Designing a minibinder against an MmcQ/YjbR family DNA-binding protein

Target sequence: MATYDDVARLALALPGTHESVSRGWRVWSVGERMFVWERPFTKADLRRFGDDPVPSGPILAAAVDDLVEKDVVLAAEPASHFTIPHLDGYAAVLVRLDAVDAATLARTVEDAWFARAPRRLAEAQRLLSEDPEET

Starting binder, 79 residues: MDDDDDDRRRRRNRRRLKLLLLLLVRALRNREGSPSIRSIEERVSDLFAALAGDPEYRRTGSKYQRWYERLVARAAARQ

The predicted pose of the binder on its target:
Amino acid sequence: MATYDDVARLALALPGTHESVSRGWRVWSVGERMFVWERPFTKADLRRFGDDPVPSGPILAAAVDDLVEKDVVLAAEPASHFTIPHLDGYAAVLVRLDAVDAATLARTVEDAWFARAPRRLAEAQRLLSEDPEET
Amino acid sequence: MDDDDDDRRRRRNRRRLKLLLLLLVRALRNREGSPSIRSIEERVSDLFAALAGDPEYRRTGSKYQRWYERLVARAAARQ
Repeated sequence: MATYDDVARLALALPGTHESVSRGWRVWSVGERMFVWERPFTKADLRRFGDDPVPSGPILAAAVDDLVEKDVVLAAEPASHFTIPHLDGYAAVLVRLDAVDAATLARTVEDAWFARAPRRLAEAQRLLSEDPEET
Repeated sequence: MDDDDDDRRRRRNRRRLKLLLLLLVRALRNREGSPSIRSIEERVSDLFAALAGDPEYRRTGSKYQRWYERLVARAAARQ
């Protein structure tokens, strides 16, 4: 099971990342753009579930590059990644930290950082983070 | 220097990968026309092959390859 402290550790390892608090929730930003943040359900979100089961445990929001990538990642990672009506049209997904494995969480945090980081910083990080196993 | 042309080609290739992956997602949700899924997989494979010699592919396409592999695994599991 992953925690918000795991998210903090993964996010703060990425260049240019800082942590802040917005409306009582922890936010991780690169420069002025947030890329992952604590996202518990609001009262409005809970009302929209009606009688449907509400996902339990800590919920993380993670940026994606655009709405096409949102659809793709939701289809590729359905066990841990989801969305809600409040996020329709917004380029982010929700992640159940109780359901995501450590490798997938690390990739989700890194992909979100790339979605929001300035281009030059993103290019430098890609060179450092790519697997050199291919010869 | 042809840096602008190379950047345009890379952005076009990333956009094509994203759109092909979206088509795969839609085909998997609907399950209409098995040839459509196979055709999409062939086109994705051709695009990855065309990008294999591009030094930027490892930096820009790696998440798309991970998502593609997950989608293919999900399609195989849906028997």

The site centres on a target helix with a hydrophobic patch formed by Val68, Val72, Val73, Ala75 and Ala76. Around it lie the target's acidic Asp66, Glu69, Glu77 and Asp111, and its basic Arg107. The binder covers the patch with Leu21, Leu22 and Val25 from helix 1 and Trp67 and Leu71 from helix 3, while its Lys18, Lys63 and Tyr64 converge on target Glu69.

All structures and binding effects described here are computed predictions, and none has been measured. Each variant is built from and compared with the parent, meaning the best design up to that point.

1. What do Arg29His in helix 1 and Arg66Asp and Arg74Tyr in helix 3 do together? They are predicted to destabilize the complex. Binder position 66 trades a salt bridge with target Asp111 for one with Arg107, removing a close pairing of positive charges. The tyrosine moves a backbone hydrogen bond from target Ala75 to Ala76, and position 29 loses its faint contacts. These plausible exchanges do not reveal which substitution is costly.

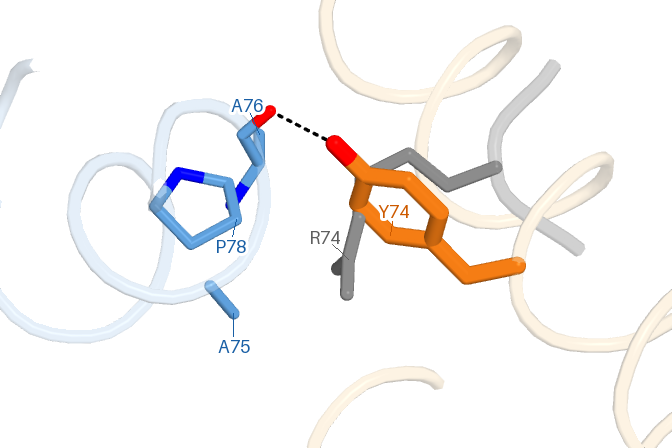
Arg74Tyr beside target Ala75, Ala76 and Pro78, with the old side chain in gray, the new one in orange and target residues in blue. Only one of the repeated predictions is pictured each time, with dashes for its possible hydrogen bonds; the text follows the consensus of the predictions, so the two can differ.

2. How does helix 1 respond to Lys18Tyr and Val25Gly? The pair is predicted to destabilize the complex greatly, leaving no reliable binding arrangement. In the parent, Lys18 forms salt bridges with target Asp66 and Glu69, and Val25 rests against target Val72 and Ala75. Tyrosine lacks the charge, while glycine offers no side chain and tends to loosen helices, so either could contribute.

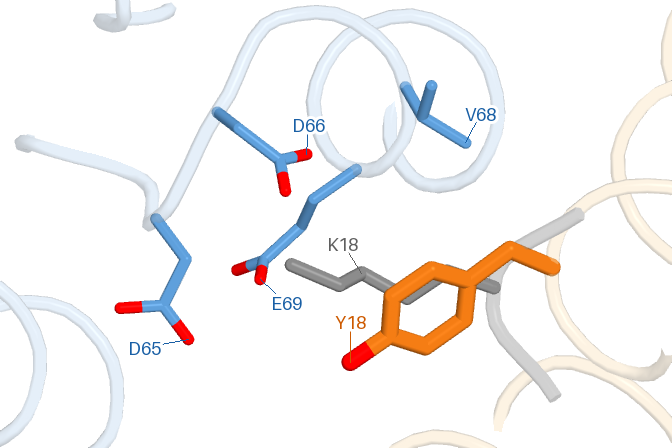
Lys18Tyr with target Asp65, Asp66, Val68 and Glu69.

3. What does Arg66Tyr do alone? It is predicted to destabilize the complex. Tyrosine still lies against target Arg107 and adds a hydrogen bond to Thr104, but gives up the salt bridge to Asp111. That bridge may be worth more than relief from the neighbouring positive charge.

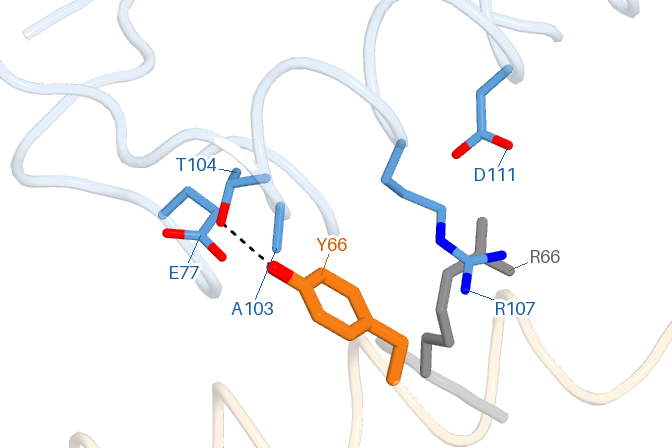
Arg66Tyr with target Glu77, Ala103, Thr104, Arg107 and Asp111.

4. What follows from Lys18Arg in helix 1 with Arg59Asp and Trp67Tyr in helix 3? The prediction is a destabilized complex. Binder Arg18 keeps the bridge to target Asp66 but not to Glu69, and position 59 leaves target Arg126. The smaller ring at 67 gains a hydrogen bond to target Asp111 but no longer covers Glu69 or Ala76. Any of these losses could matter.

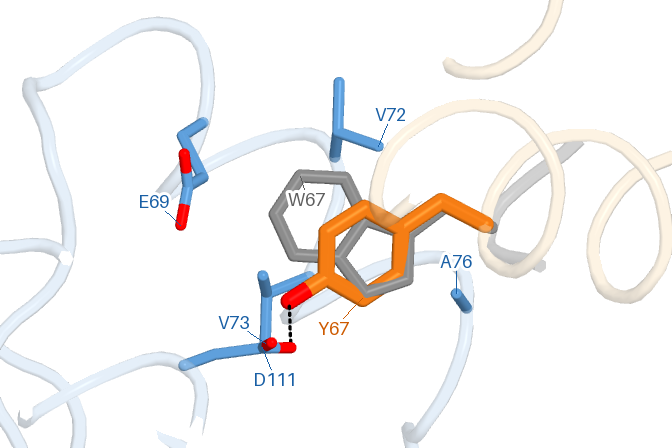
Trp67Tyr among target Glu69, Val72, Val73, Ala76 and Asp111.

5. How do Leu21Val, Lys63His and Arg66Tyr fare? They are predicted to destabilize the complex severely, and the binder cannot be placed with confidence. Valine shortens a side chain that met target Val72, and mostly neutral histidine is a poor replacement in a salt bridge with target Glu69. Arg66Tyr alone costs less, so one or both companions probably add to the damage.

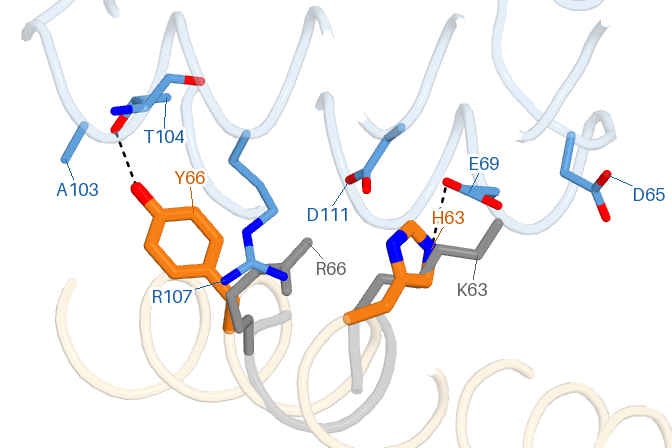
Lys63His and Arg66Tyr with target Asp65, Glu69, Thr104, Arg107 and Asp111.

6. What happens with Arg58His and Lys63Asn, both in helix 3? This variant is predicted to destabilize the complex. The salt bridge from position 58 to target Glu130 dwindles to a glancing contact. Binder Asn63 hydrogen-bonds to target Asp111 instead of pairing with Glu69, and binder Arg66 loses its own bridge to Asp111. Reduced charge pairing is a likely cause.

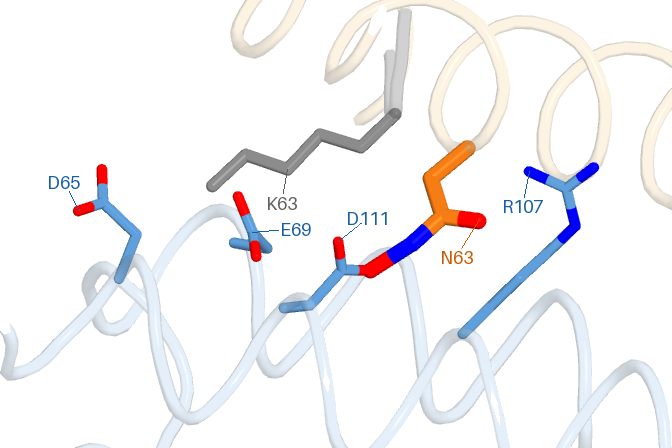
Lys63Asn with target Asp65, Glu69, Arg107 and Asp111.

7. What about Arg58Met, Lys63Ser and Leu71Phe along the same helix? Strong destabilization is predicted, with no dependable model of the bound state. The charges that paired with target Glu130 and Glu69 are gone, and a bulkier ring replaces the leucine over target Ala75 and Ala76. Lost attraction and crowding are both possible.

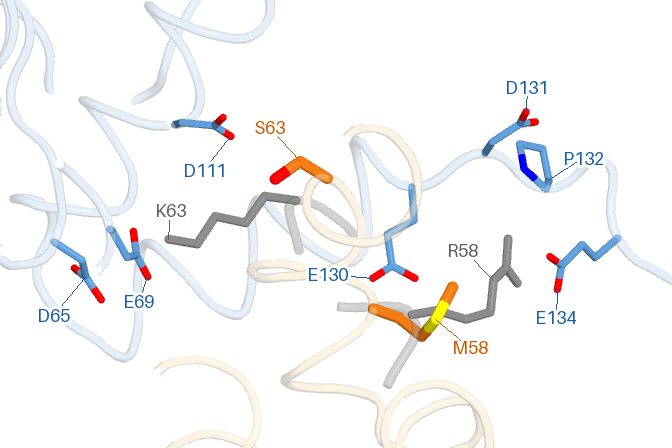
Lys63Ser and Arg58Met, with the variant laid onto the parent's pose, near target Asp65, Glu69, Asp111, Glu130 and Asp131.

8. What is the effect of Lys63Gln by itself? It is predicted to destabilize the complex. Like asparagine, glutamine meets target Arg107 and hydrogen-bonds to Asp111, while the bridges from binder 63 to target Glu69 and from binder Arg66 to target Asp111 disappear. This isolated change suggests that position 63 needs a positive charge, and that polarity is not enough.

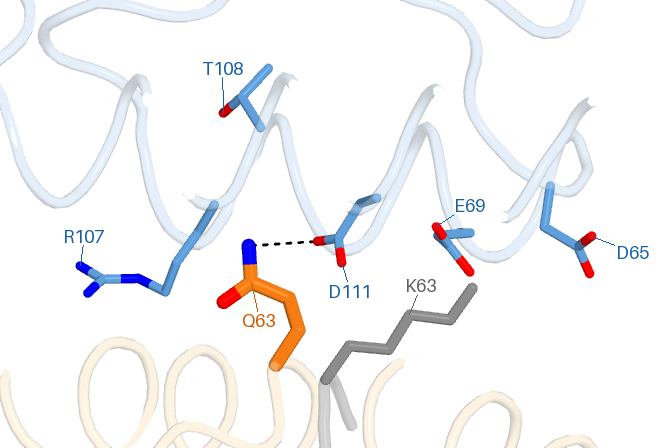
Lys63Gln with target Asp65, Glu69, Arg107, Thr108 and Asp111.

9. How does Arg74Ile, late in helix 3, compare with the parent? It is predicted to stabilize the complex, and this variant becomes the parent. Isoleucine keeps the contact with target Pro78 but drops the hydrogen bond to the Ala75 backbone. A compact hydrophobic side chain may suit this nonpolar edge better than a flexible, charged one.

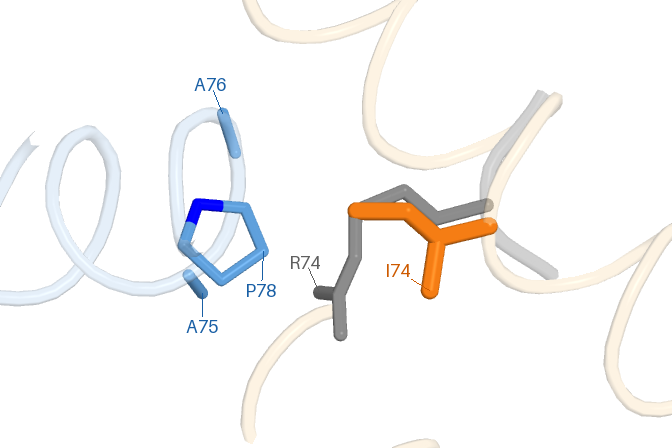
Arg74Ile beside target Ala75, Ala76 and Pro78.

10. What comes of Arg15Gln in helix 1 with Trp67Leu and Arg70Asn in helix 3? Predicted stability is about unchanged, so the parent stays. Leucine retains contact with target Val72, Val73 and Ala76 but not Glu69. Asparagine replaces the salt bridge to target Glu77 with hydrogen bonds to that residue and the Ala76 backbone, while position 15 stays off the interface. Gains and losses may cancel, since binder Glu56 and Arg59 acquire salt bridges as binder Lys18 loses its bridge to target Glu69.

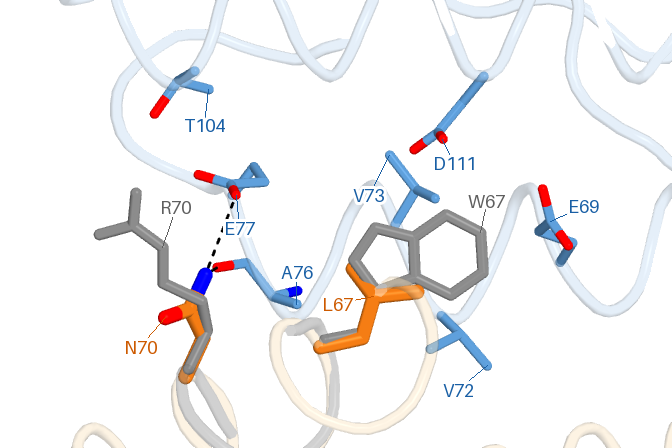
Trp67Leu and Arg70Asn with target Glu69, Val72, Val73, Ala76, Glu77 and Thr104.

11. What do the loop substitutions Gly33Pro and Tyr57Thr do? They leave the complex about as stable in the prediction and are not kept. Neither position holds a lasting contact with the target before or after, which fits the neutral result.

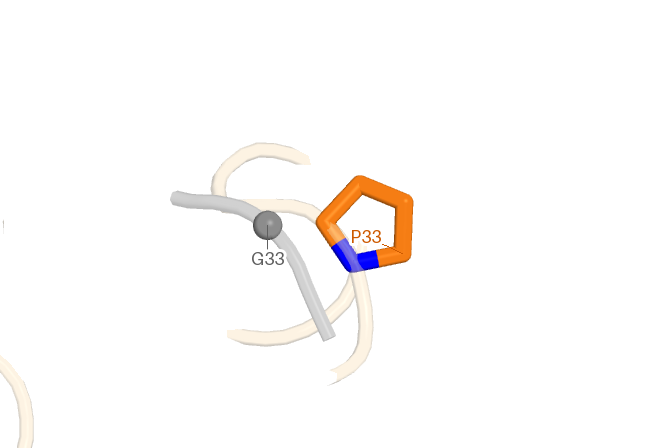
Gly33Pro, with no target residue near enough to draw.

12. How do Asp7Arg in helix 1 and Arg59His and Ser62Ala in helix 3 fare? Together they are predicted to stabilize the complex, and all are carried forward. The parent's Arg59 leans on target Glu130, whereas histidine hydrogen-bonds to target Asp111 and sits against Phe114 and Arg126. That fit may outweigh the lost bridge between binder Lys18 and target Glu69. Positions 7 and 62 make no persistent contacts, but altered overall charge or alanine's preference for helices could also contribute.

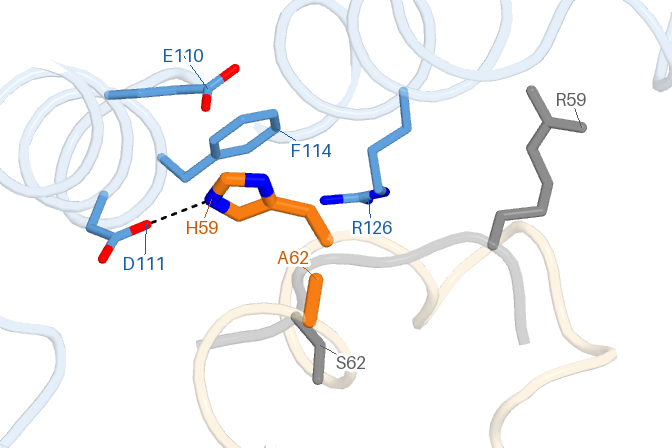
Arg59His and Ser62Ala, with the old binder laid onto the new pose, near target Glu110, Asp111, Phe114 and Arg126.

13. What results from Leu21Phe, Arg58Gln and the loop substitution Pro55Arg? The combination is predicted to destabilize the complex. Phenylalanine meets target Val72 as leucine does. Position 58 loses its salt bridge, which in this parent is with target Asp131, and position 55 loses a light touch on target Arg126. Binder His59 also gives up its hydrogen bond to target Asp111, so the cost may lie near the start of helix 3.

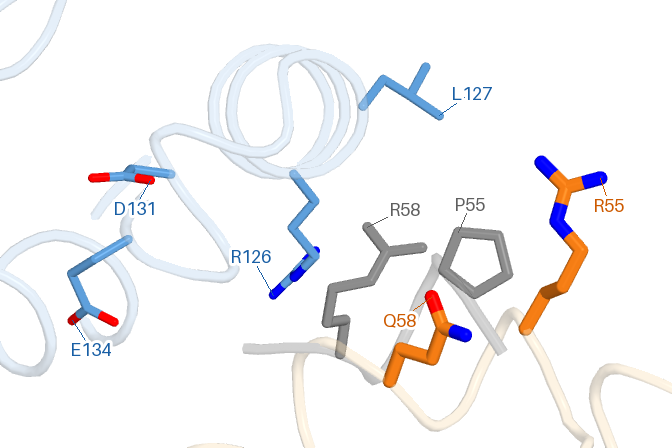
Arg58Gln and Pro55Arg with target Arg126, Leu127, Asp131 and Glu134.

14. What happens when His59Arg accompanies Trp67Tyr? A large destabilization is predicted. Arginine stays against target Phe114 but exchanges the hydrogen bond to Asp111 for a salt bridge with Glu110. Tyrosine bonds to target Asp111 and leaves Glu69, which also loses packing from binder Lys18 and Tyr64. The new polar contacts apparently fail to compensate, though the two substitutions cannot be judged separately.

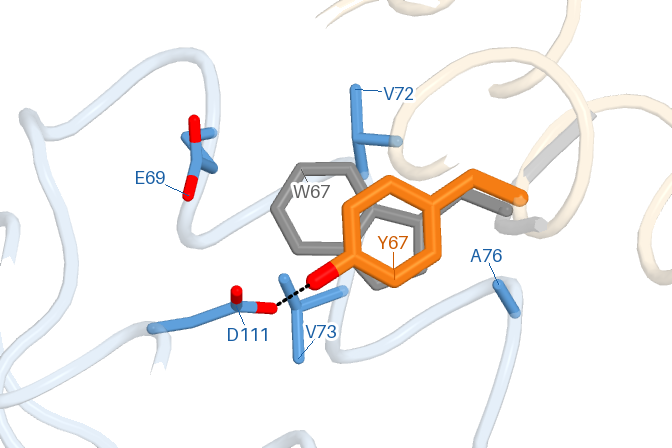
Trp67Tyr with target Glu69, Val72, Val73, Ala76 and Asp111.

15. What does Arg15Met do in helix 1? It makes essentially no difference to predicted stability, and the parent is retained. Neither side chain engages the target steadily, suggesting that this position has little role at the interface.

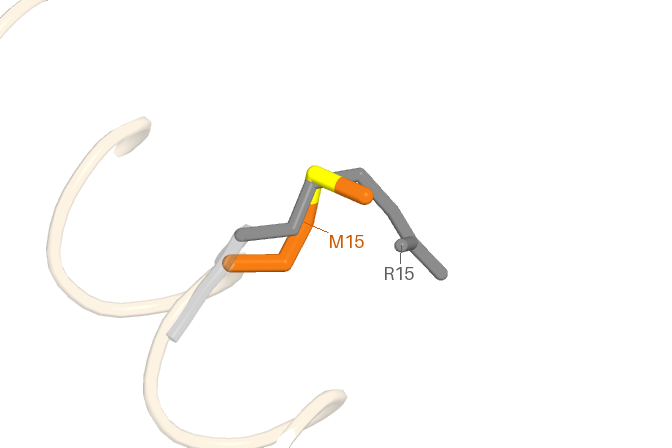
Arg15Met, with no target residue within drawing range.

16. How does Tyr64Met in helix 3 affect the complex? It is predicted to destabilize it. Tyrosine both lies against target Glu69 and donates a hydrogen bond to it, whereas methionine has no hydroxyl and only grazes it. Binder Lys18 and Arg66 regain salt bridges, but these seem insufficient to cover the loss.

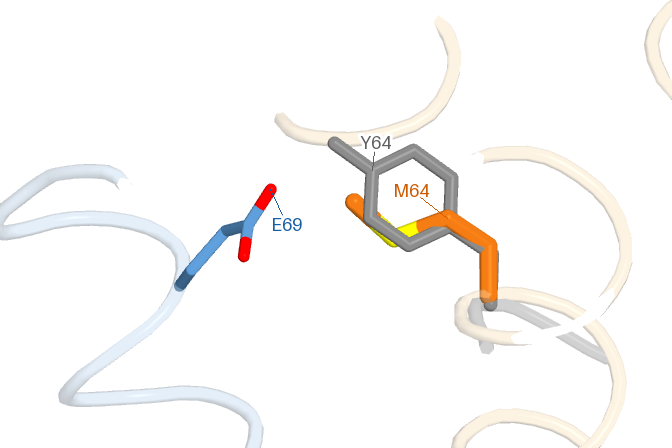
Tyr64Met beside target Glu69.

17. What about Asn13Thr in helix 1 with Gly61Val in helix 3? The pair is predicted to stabilize the complex and gives the new parent. Neither position contacts the target consistently, so direct contacts do not explain the result. Elsewhere, target Asp111 gains packing from binder His59 and a salt bridge from binder Arg66. Replacing a flexible glycine might steady helix 3, but neither substitution is tested alone.

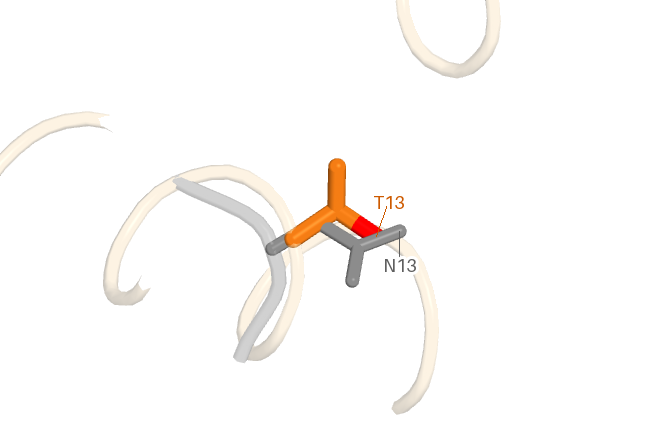
Asn13Thr, with no target residue close enough to show.

18. What follows from Pro55Asp and Glu56Arg in the loop, together with Tyr64Lys? They are predicted to destabilize the complex sharply. The loop loses proline's contact with target Leu127 and a backbone hydrogen bond to target Arg126. Lysine fails to take over tyrosine's hold on target Glu69 despite its complementary charge. Weakening two parts of the interface at once may explain the size of the effect.

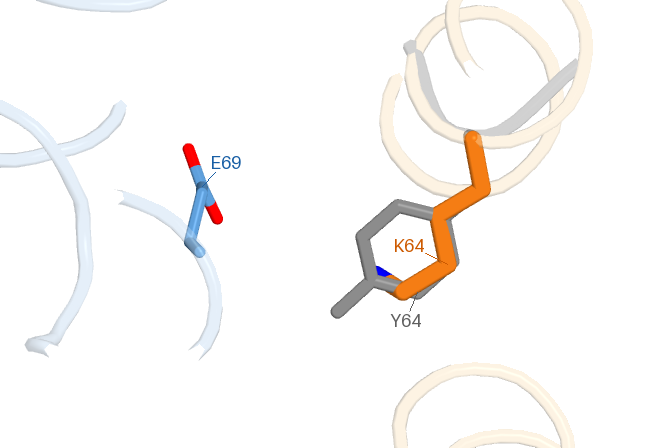
Tyr64Lys beside target Glu69.

19. What does Trp67Leu do on its own? It is predicted to destabilize the complex. Leucine still meets target Val72, Val73 and Ala76 but misses Glu69, and packing also lapses between binder Val25 and target Val72 and between binder Tyr64 and target Glu69. The broad tryptophan ring probably supports the surrounding fit. In variant 10, the accompanying substitutions or the different parent may have masked this cost.

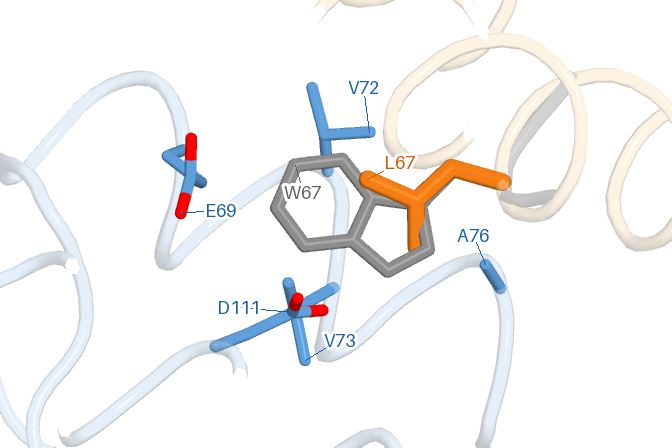
Trp67Leu among target Glu69, Val72, Val73, Ala76 and Asp111.

The best design is variant 17, which carries Asp7Arg, Asn13Thr, Arg59His, Gly61Val, Ser62Ala and Arg74Ile. Its complex is predicted to be far more stable than the starting one, and its interface is modelled with confidence.

Final sequence: MDDDDDRRRRRRTRRRLKLLLLLLVRALRNREGSPSIRSIEERVSDLFAALAGDPEYRHTVAKYQRWYERLVAIAAARQ

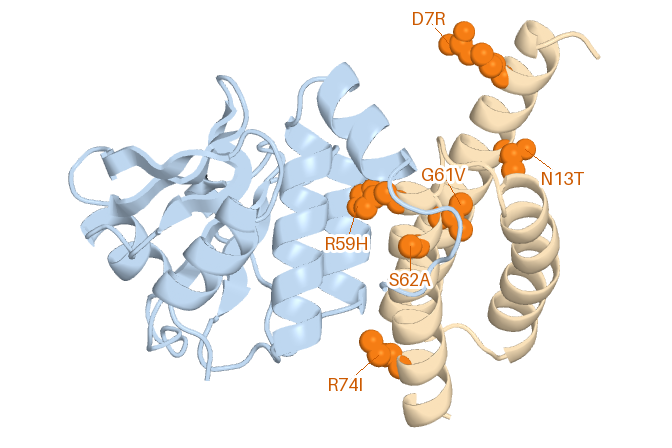
The whole final complex, with the target in pale blue, the binder in pale orange and side chains that differ from the start as orange spheres.

The predictions favor a hydrophobic centre bordered by partners for the target's acidic residues. Binder Trp67 spans target Glu69, Val72, Val73 and Ala76, with binder Leu21, Leu22, Val25 and Leu71 covering the patch around it. At the edge, an aliphatic isoleucine at binder position 74 suits target Ala76 and Pro78.

Around this centre, single substitutions support Lys63 for its positive charge and Tyr64 for its ring and hydroxyl, both facing target Glu69, and binder Arg66 facing target Asp111. Evidence from combined substitutions is less direct, but it favors a binder with Lys18 near target Asp66, His59 against target Asp111 and Phe114, and Pro55, Glu56 and Arg58 along the target's C-terminal stretch. The retained substitutions at binder positions 7, 13, 61 and 62 may help indirectly, although their individual worth is unknown.

The predictions argue against neutralizing binder position 63, shrinking Trp67 alone, or giving up the hydrogen bond from Tyr64. They also discourage trading an established salt bridge at 63 or 66 for a new hydrogen bond nearby.